The binder covers a largely loop-built surface of a glutaredoxin-like protein from Kluyveromyces, where exposed aromatic rings sit among charged side chains and open backbone groups. All structures here are computed, so every effect on binding is a prediction rather than a measurement.

Target sequence: MFRNIRKFHSSKILYNISDVQLTLFSKQQCGLCDTAKSVMDQVLQKPDFKDCKYKVVDIMDPENKQWFDKYCFDVPVLHAHNIDNASEGKVEKLFHRFDEKKVQDLVVKIK

Starting binder, an 88-residue minibinder: GEEEEEEMSPEDFKENVYSSVSQFLSAAGNEELLRQLAEAYKAGGLKEFARVVKQILSEVIKEDPELADEVESMKSKAEARFKALESS

Predicted structure:
């Protein structure tokens, strides 16, 4: 007679990751940025992370002048924040070089 | 925190500056300054590249006063970061 099954793990998402906004600040002709985009593509293919909101911001686009002023020589930069609480004190960031594990850990920190 | 972020290597920073300044110059249509930047980048040497970038951005400030504040900010950031890389 076996139990148990009380710890039924992960037939459902236990936490709603769709509350996380990921924003990659980037530019063209940027090898580090290309690597970061590939990392983001790989992370967002995973079931646990596929529902995160994700956008890429081209800092060289004139409409993104505030981000150019801030990150012109620092891209790629990844921001993560909870959509319901976007205050600056709650934005987590990764700079320059990061892998899938670092991105996944960042997202988990936001939840 | 920020102290735990990897600092950009001199080569990565030089590339980052080159790509941003070259795209900026291309959008402004300044082919002569773009050529000068490319020559300095190709030549190697961090100090000479830093000097040429500073010179180029100063010239942009003179040629386009509407962009002066933005370009001055860019110039100041580049200068501070080149100086930090040279002293470490």
């Amino acid at each position: 007679m076996f139990r148990n099954i009380r710890k039924f793990h992960s037939s459902k998402i236990l936490y709603n990751i769709s509350d996380v906004q990921l924003t990659l600040f980037s530019k063209q002709q940027c090898g580090l940025c290309d690597t970061a985009k590939s990392v983001m593509d790989q992370v967002l293919q995973k079931p646990d992370f596929k529902d995160c909101k994700y956008k890429v911001v081209d800092i060289m686009d004139p409409e993104n002048k505030q981000w150019f002023d801030k990150y012109c020589f620092d891209v790629p930069v990844l921001h993560a924040h909870n959509i319901d609480n976007a205050s600056e004190g709650k934005v987590e960031k990764l700079f320059h070089r990061f892998d899938e594990k670092k991105v996944q850990d960042l997202v988990v920190k936001i939840k | 925190g920020e102290e735990e972020e990897e600092e950009m290597s001199p080569e990565d920073f030089k590339e980052n500056v080159y790509s941003s300044v070259s795209q900026f110059l291309s959008a402004a249509g300044n082919e002569e300054l773009l050529r000068q930047l490319a020559e300095a980048y190709k030549a190697g040497g961090l100090k000479e590249f830093a000097r040429v970038v500073k010179q180029i951005l100063s010239e942009v400030i003179k040629e386009d006063p509407e962009l002066a504040d933005e370009v001055e900010s860019m110039k100041s950031k580049a200068e501070a970061r080149f100086k930090a890389l040279e002293s470490s």

Each variant is built on the working design, the best so far, and compared with it. Replacements are always in the binder.

Problem: Binder M8, in a loop, packs on target D74 and H96. In helix 1, F13 packs on target F73 and E15 grazes target G31. What do M8F, F13Y and E15S do?

Solution: They are predicted to impair binding severely. F8 trades target D74 for L32, Y13 scarcely reaches target F73, and S15 has no steady contact. Looser packing around that ring may contribute.

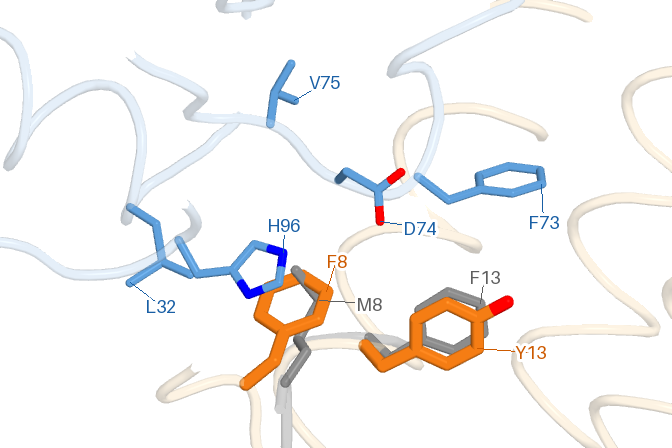
M8F and F13Y near target L32, F73 and H96, with old side chains gray, new ones orange and target residues blue. Dashes in these pictures mark polar contacts in a single prediction; some don't hold up in repeat predictions, and the text doesn't count them.

Problem: Binder E5 packs on target F95, S20 hydrogen-bonds to target K27 and the C72 backbone beside F73, and R81 in helix 4 pairs with target D74. How does E5Q, S20K, R81Y fare?

Solution: The variant is predicted to be very damaging, and no reliable pose emerges. Lysine may be too long and too positive beside target K27, while tyrosine cannot keep the salt bridge.

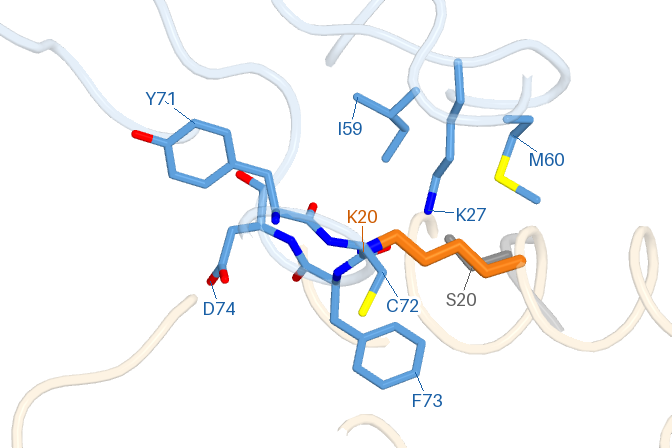
S20K overlaid on the earlier pose, near target K27, C72 and F73.

Problem: Binder E5 touches target F95, D12 packs on target L32 and pairs with R97, and Q23 meets target Q28 and M60. What follows from E5W, D12Y and Q23L?

Solution: The modelled interaction gets much weaker, with no dependable placement. Losing D12's charge and Q23's hydrogen bond to the target backbone is a plausible cause.

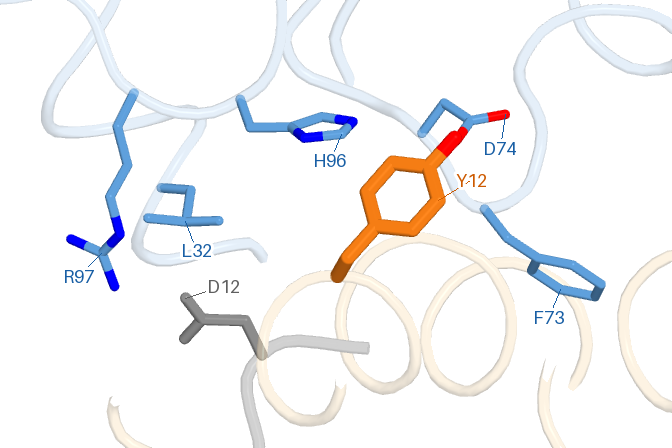
D12Y overlaid on the earlier pose, near target L32 and R97.

Problem: Binder E5 rests on target F95, E6 makes a backbone hydrogen bond to target H96, and S19 bonds to target K27 and packs on Q29. Do E5R, E6L and S19A help?

Solution: They are computed to be highly unfavorable. R5 gains a salt bridge to target D74, but L6 loses contact, A19 cannot bond to target K27, and binder V21 leaves target F73. New loop contacts apparently fail to offset these losses.

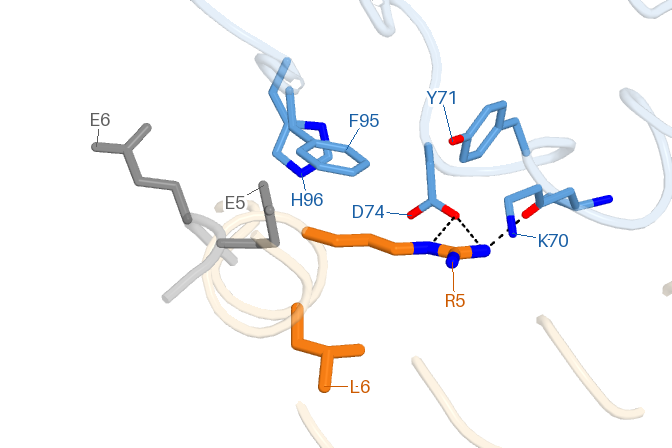
E5R and E6L near target D74, F95 and H96, with the old binder overlaid on the new pose.

Problem: Binder F24 in helix 1 brushes target M60, and M74 in helix 4 packs on target F68 and F73. What do F24L and M74A change?

Solution: The pair is predicted to improve binding and enters the working design. L24 packs on target M60 and F68, A74 keeps both aromatic contacts, and binder S73 gains a hydrogen bond to target D69. Smaller side chains may let both helices seat better.

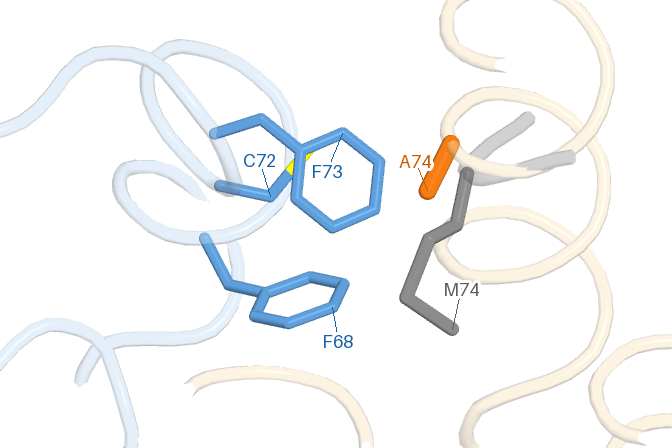
M74A beside target F68 and F73.

Problem: Binder V52 in helix 3 has no steady target contact. In helix 4, E70 packs on target F68 and D69, and S73 bonds to target D69. What about V52I, E70Y and S73V?

Solution: The modelled interaction gets stronger, and all three are carried forward. Y70 packs on target K65 and F68, V73 on target F68 and D69, and I52 stays off the interface. More nonpolar cover for this helical patch probably helps.

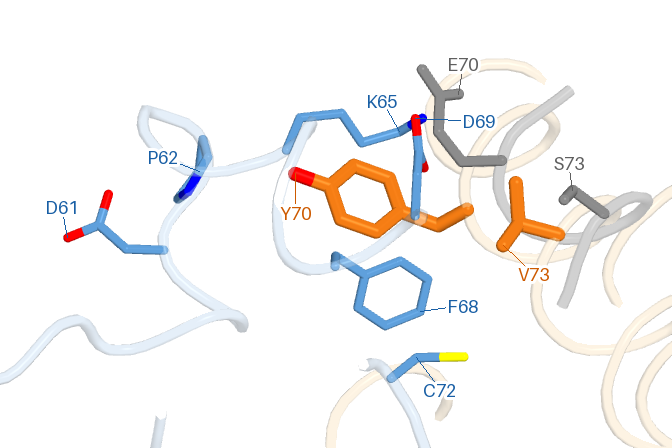
E70Y and S73V near target K65, F68 and D69, with the old binder overlaid on the new pose.

Problem: Binder E5 contacts target F95, D12 meets target L32 and R97, and V17 in helix 1 packs on target F73. How do E5S, D12L and V17G perform?

Solution: They are predicted to impair binding greatly, leaving the pose uncertain. Leucine cannot form the salt bridge, and glycine removes packing and may loosen the helix.

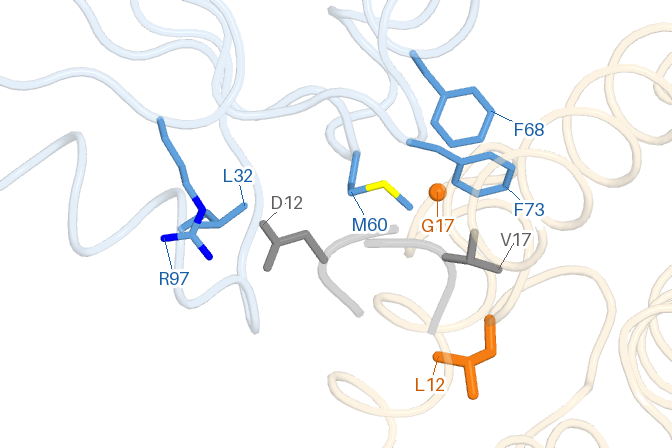
D12L and V17G overlaid on the earlier pose, near target L32, F73 and R97.

Problem: Binder L24 packs on target M60, V73 on target F68 and D69, and A78 in helix 4 on target F73. What comes of L24M, V73F and A78L?

Solution: The set is computed to be strongly unfavorable. M24 shifts from target M60 to F68, binder F73 keeps only target D69, and L78 still meets target F73. The extra bulk may crowd helix 4.

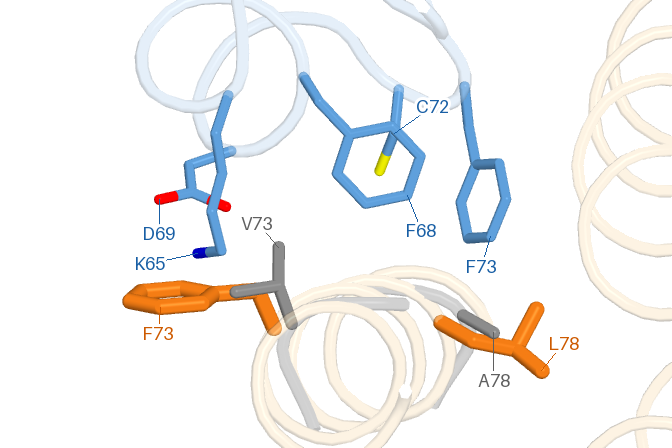
V73F and A78L near target F68, D69 and F73.

Problem: Binder E3 lies by target E92 and K93, and S22 skims target Q29. N16 in helix 1 bonds to target K27 and the V75 backbone while packing on F73. What do E3A, N16S and S22V do?

Solution: The modelled interaction gets weaker. A3 and V22 make only glancing contacts. S16 keeps target K27 but bonds to the backbone of F73 instead of V75, suggesting that asparagine's reach matters.

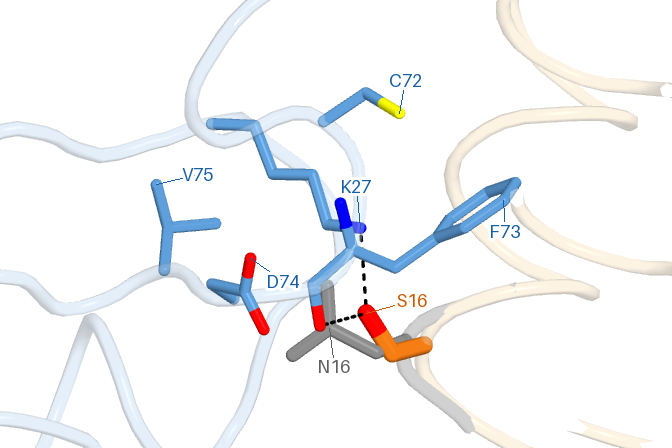
N16S among target K27, F73 and V75.

Problem: Binder E5 packs on target F95, and Y70 on target K65 and F68. Do E5Q and Y70Q matter?

Solution: They are predicted to be tolerated, with little change, and are not kept. Q5 touches the target only lightly, while Q70 retains both partners. Position 70 therefore seems not to require a ring.

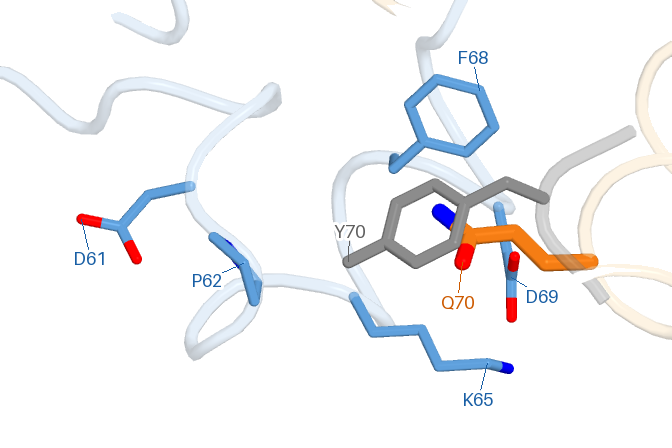
Y70Q near target K65 and F68.

Problem: Binder G1 has no steady contact, E3 sits by target E92 and K93, and N16 bonds to target K27 and V75. How do G1D, E3M and N16L fare?

Solution: They are predicted to be damaging. D1 and M3 stay clear of the target. L16 packs on target F73, D74 and V75 without hydrogen bonds, and binder S20 loses its own. Nonpolar packing seems a poor substitute for this network.

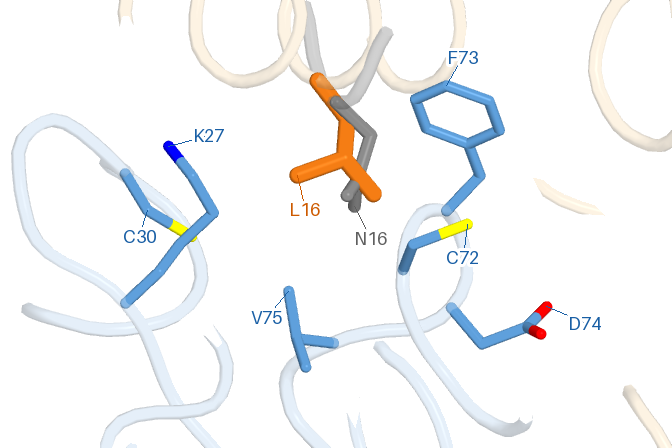
N16L near target K27, F73, D74 and V75.

Problem: Binder E4 grazes target F95, E6 bonds to target H96 and pairs with K102, and A78 packs on target F73. What is the effect of E4D, E6P and A78G?

Solution: The variant is predicted to be advantageous and becomes the working design. D4 has no steady contact, P6 packs on target F95, G78 eases off target F73, and binder N16 gains a bond to the target D74 backbone. Proline may stiffen the loop and glycine may make room, though neither is tested alone.

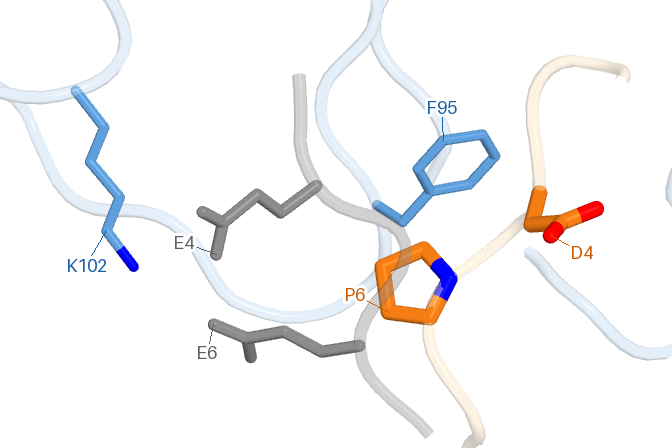
E6P and E4D near target F95 and K102.

Problem: Binder E3 and E5 lie near like charges, target E92 and D74. E5 also packs on target F95, and V17 on target F73. What happens with E3I, E5F and V17Y?

Solution: They are predicted to impair binding. I3 has no steady contact, F5 packs on target D74, and Y17 stays on target F73. Binder E15 and N16 each lose a bond to the target backbone, so tyrosine may be displacing helix 1.

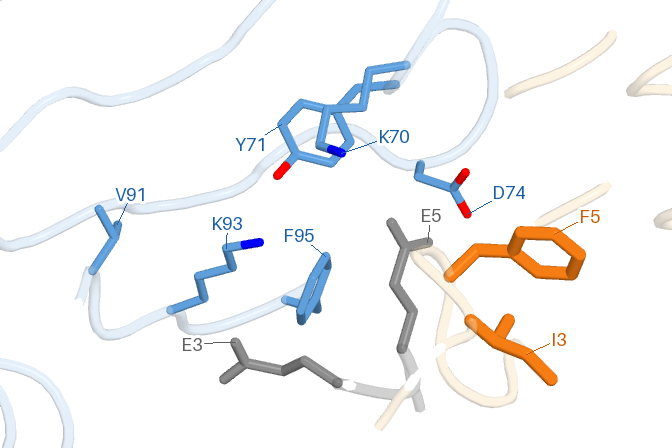
E5F and E3I near target D74, K93 and F95.

Problem: Binder M8 packs on target D74 and H96, S19 bonds to target K27, and L24 packs on target M60. How does M8T, S19E, L24I compare?

Solution: It is computed to be unfavorable. T8 bonds to target H96 and E19 forms a salt bridge with target K27, but T8 leaves target D74 and I24 only brushes target M60 and F68. The lost packing may outweigh the polar gains.

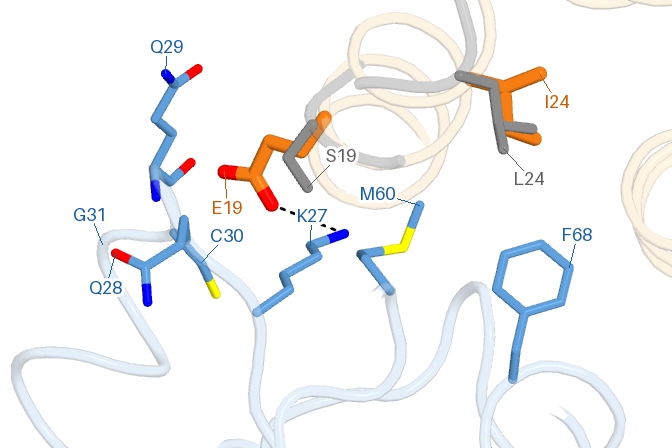
S19E and L24I near target K27, M60 and F68.

Problem: Along helix 1, binder S19 meets target K27 and Q29, V21 target F73, and L24 target M60. What do S19G, V21I and L24R do?

Solution: The modelled interaction gets far weaker, and no trustworthy pose remains. Glycine gives up a side-chain hydrogen bond, and arginine probably suits the nonpolar patch poorly.

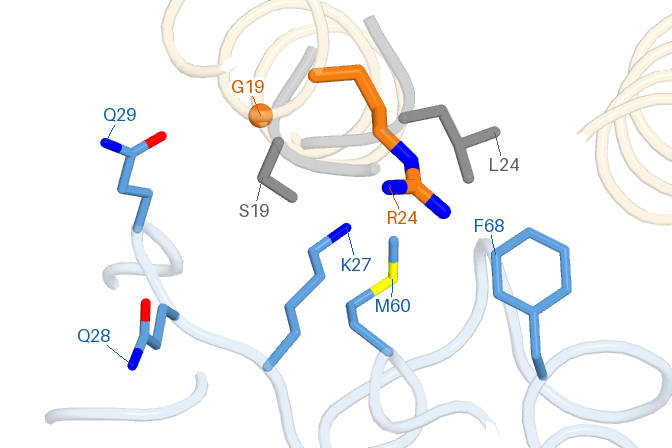
S19G and L24R overlaid on the earlier pose, near target K27, Q29 and M60.

Problem: Binder V17 packs on target F73, G78 grazes it, and R81 pairs with target D74. What follows from V17G, G78A and R81K?

Solution: They are predicted to be severely damaging. K81 keeps the salt bridge and, like A78, packs on target F73, but binder G17, A74 and F82 lose their packing on that ring. Since an earlier working design carries A78, V17G is the likelier cause.

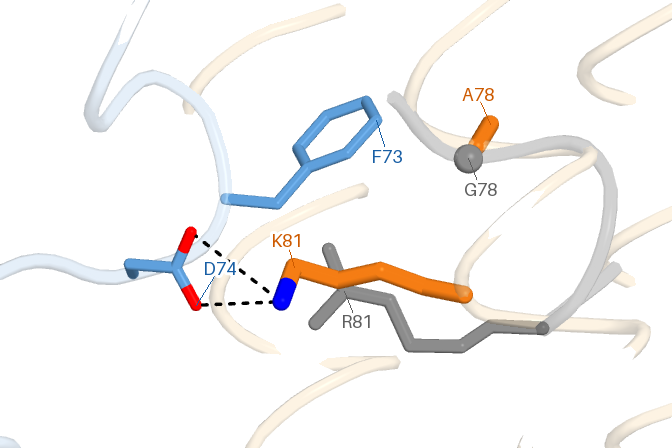
R81K and G78A beside target F73 and D74.

Problem: Binder V17 packs on target F73, S19 bonds to target K27, and S20 bonds to target K27 and the C72 backbone. What about V17G, S19T and S20V?

Solution: They are computed to be very unfavorable. T19 keeps its bond, but V20 swaps hydrogen bonding for packing on target F68 and F73, and G17 hardly reaches F73. Every V17G variant fares much worse, which implicates it without isolating it.

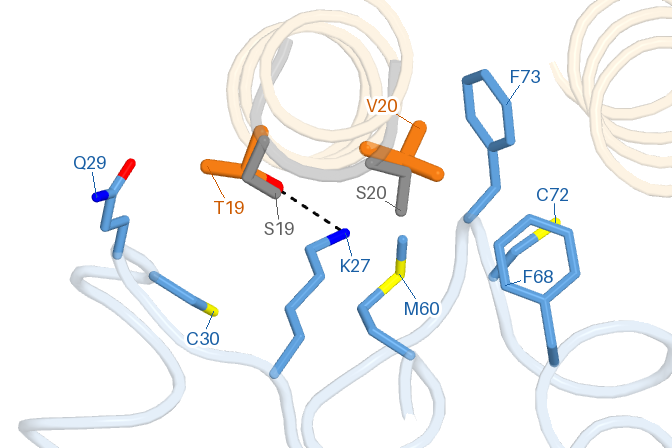
S20V and S19T near target K27, C72 and F73.

The best design overall carries E4D, E6P, F24L, V52I, E70Y, S73V, M74A and A78G. It is predicted to bind far better than the start, with a confidently modelled interface.

Final sequence: GEEDEPEMSPEDFKENVYSSVSQLLSAAGNEELLRQLAEAYKAGGLKEFARIVKQILSEVIKEDPELADYVEVAKSKGEARFKALESS

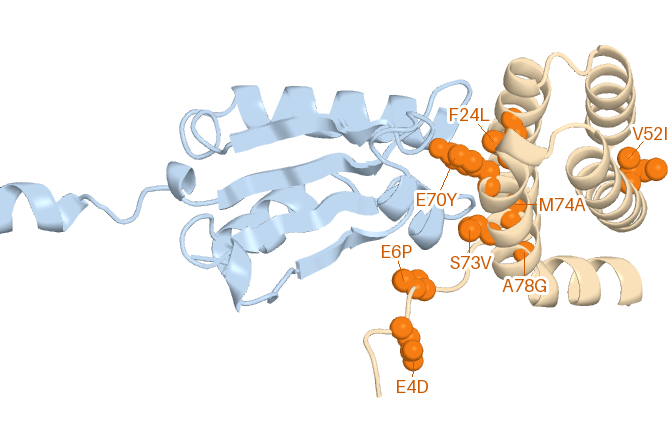
The final complex, with the target pale blue, the binder pale orange and changed side chains as orange spheres.

The predictions favor a snug nonpolar cradle for target F73, built from binder F13, V17, V21, A74 and F82, with little bulk at 74 and 78. Beside it, compact polar N16, S19 and S20 hydrogen-bond to target K27, and N16 and S20 also engage the target backbone from C72 to V75. Binder D12 and R81 supply opposite charges for target R97 and D74.

At the edges, the models favor binder leucine at 24 against target M60, valine at 73 and tyrosine or glutamine at 70 against target F68, and P6 and M8 against target F95 and H96. They disfavor variants that put glycine at 17, enlarge the side chains around target F73, or exchange the polar network for nonpolar packing. Because the replacements come in groups, each single-position preference remains an inference.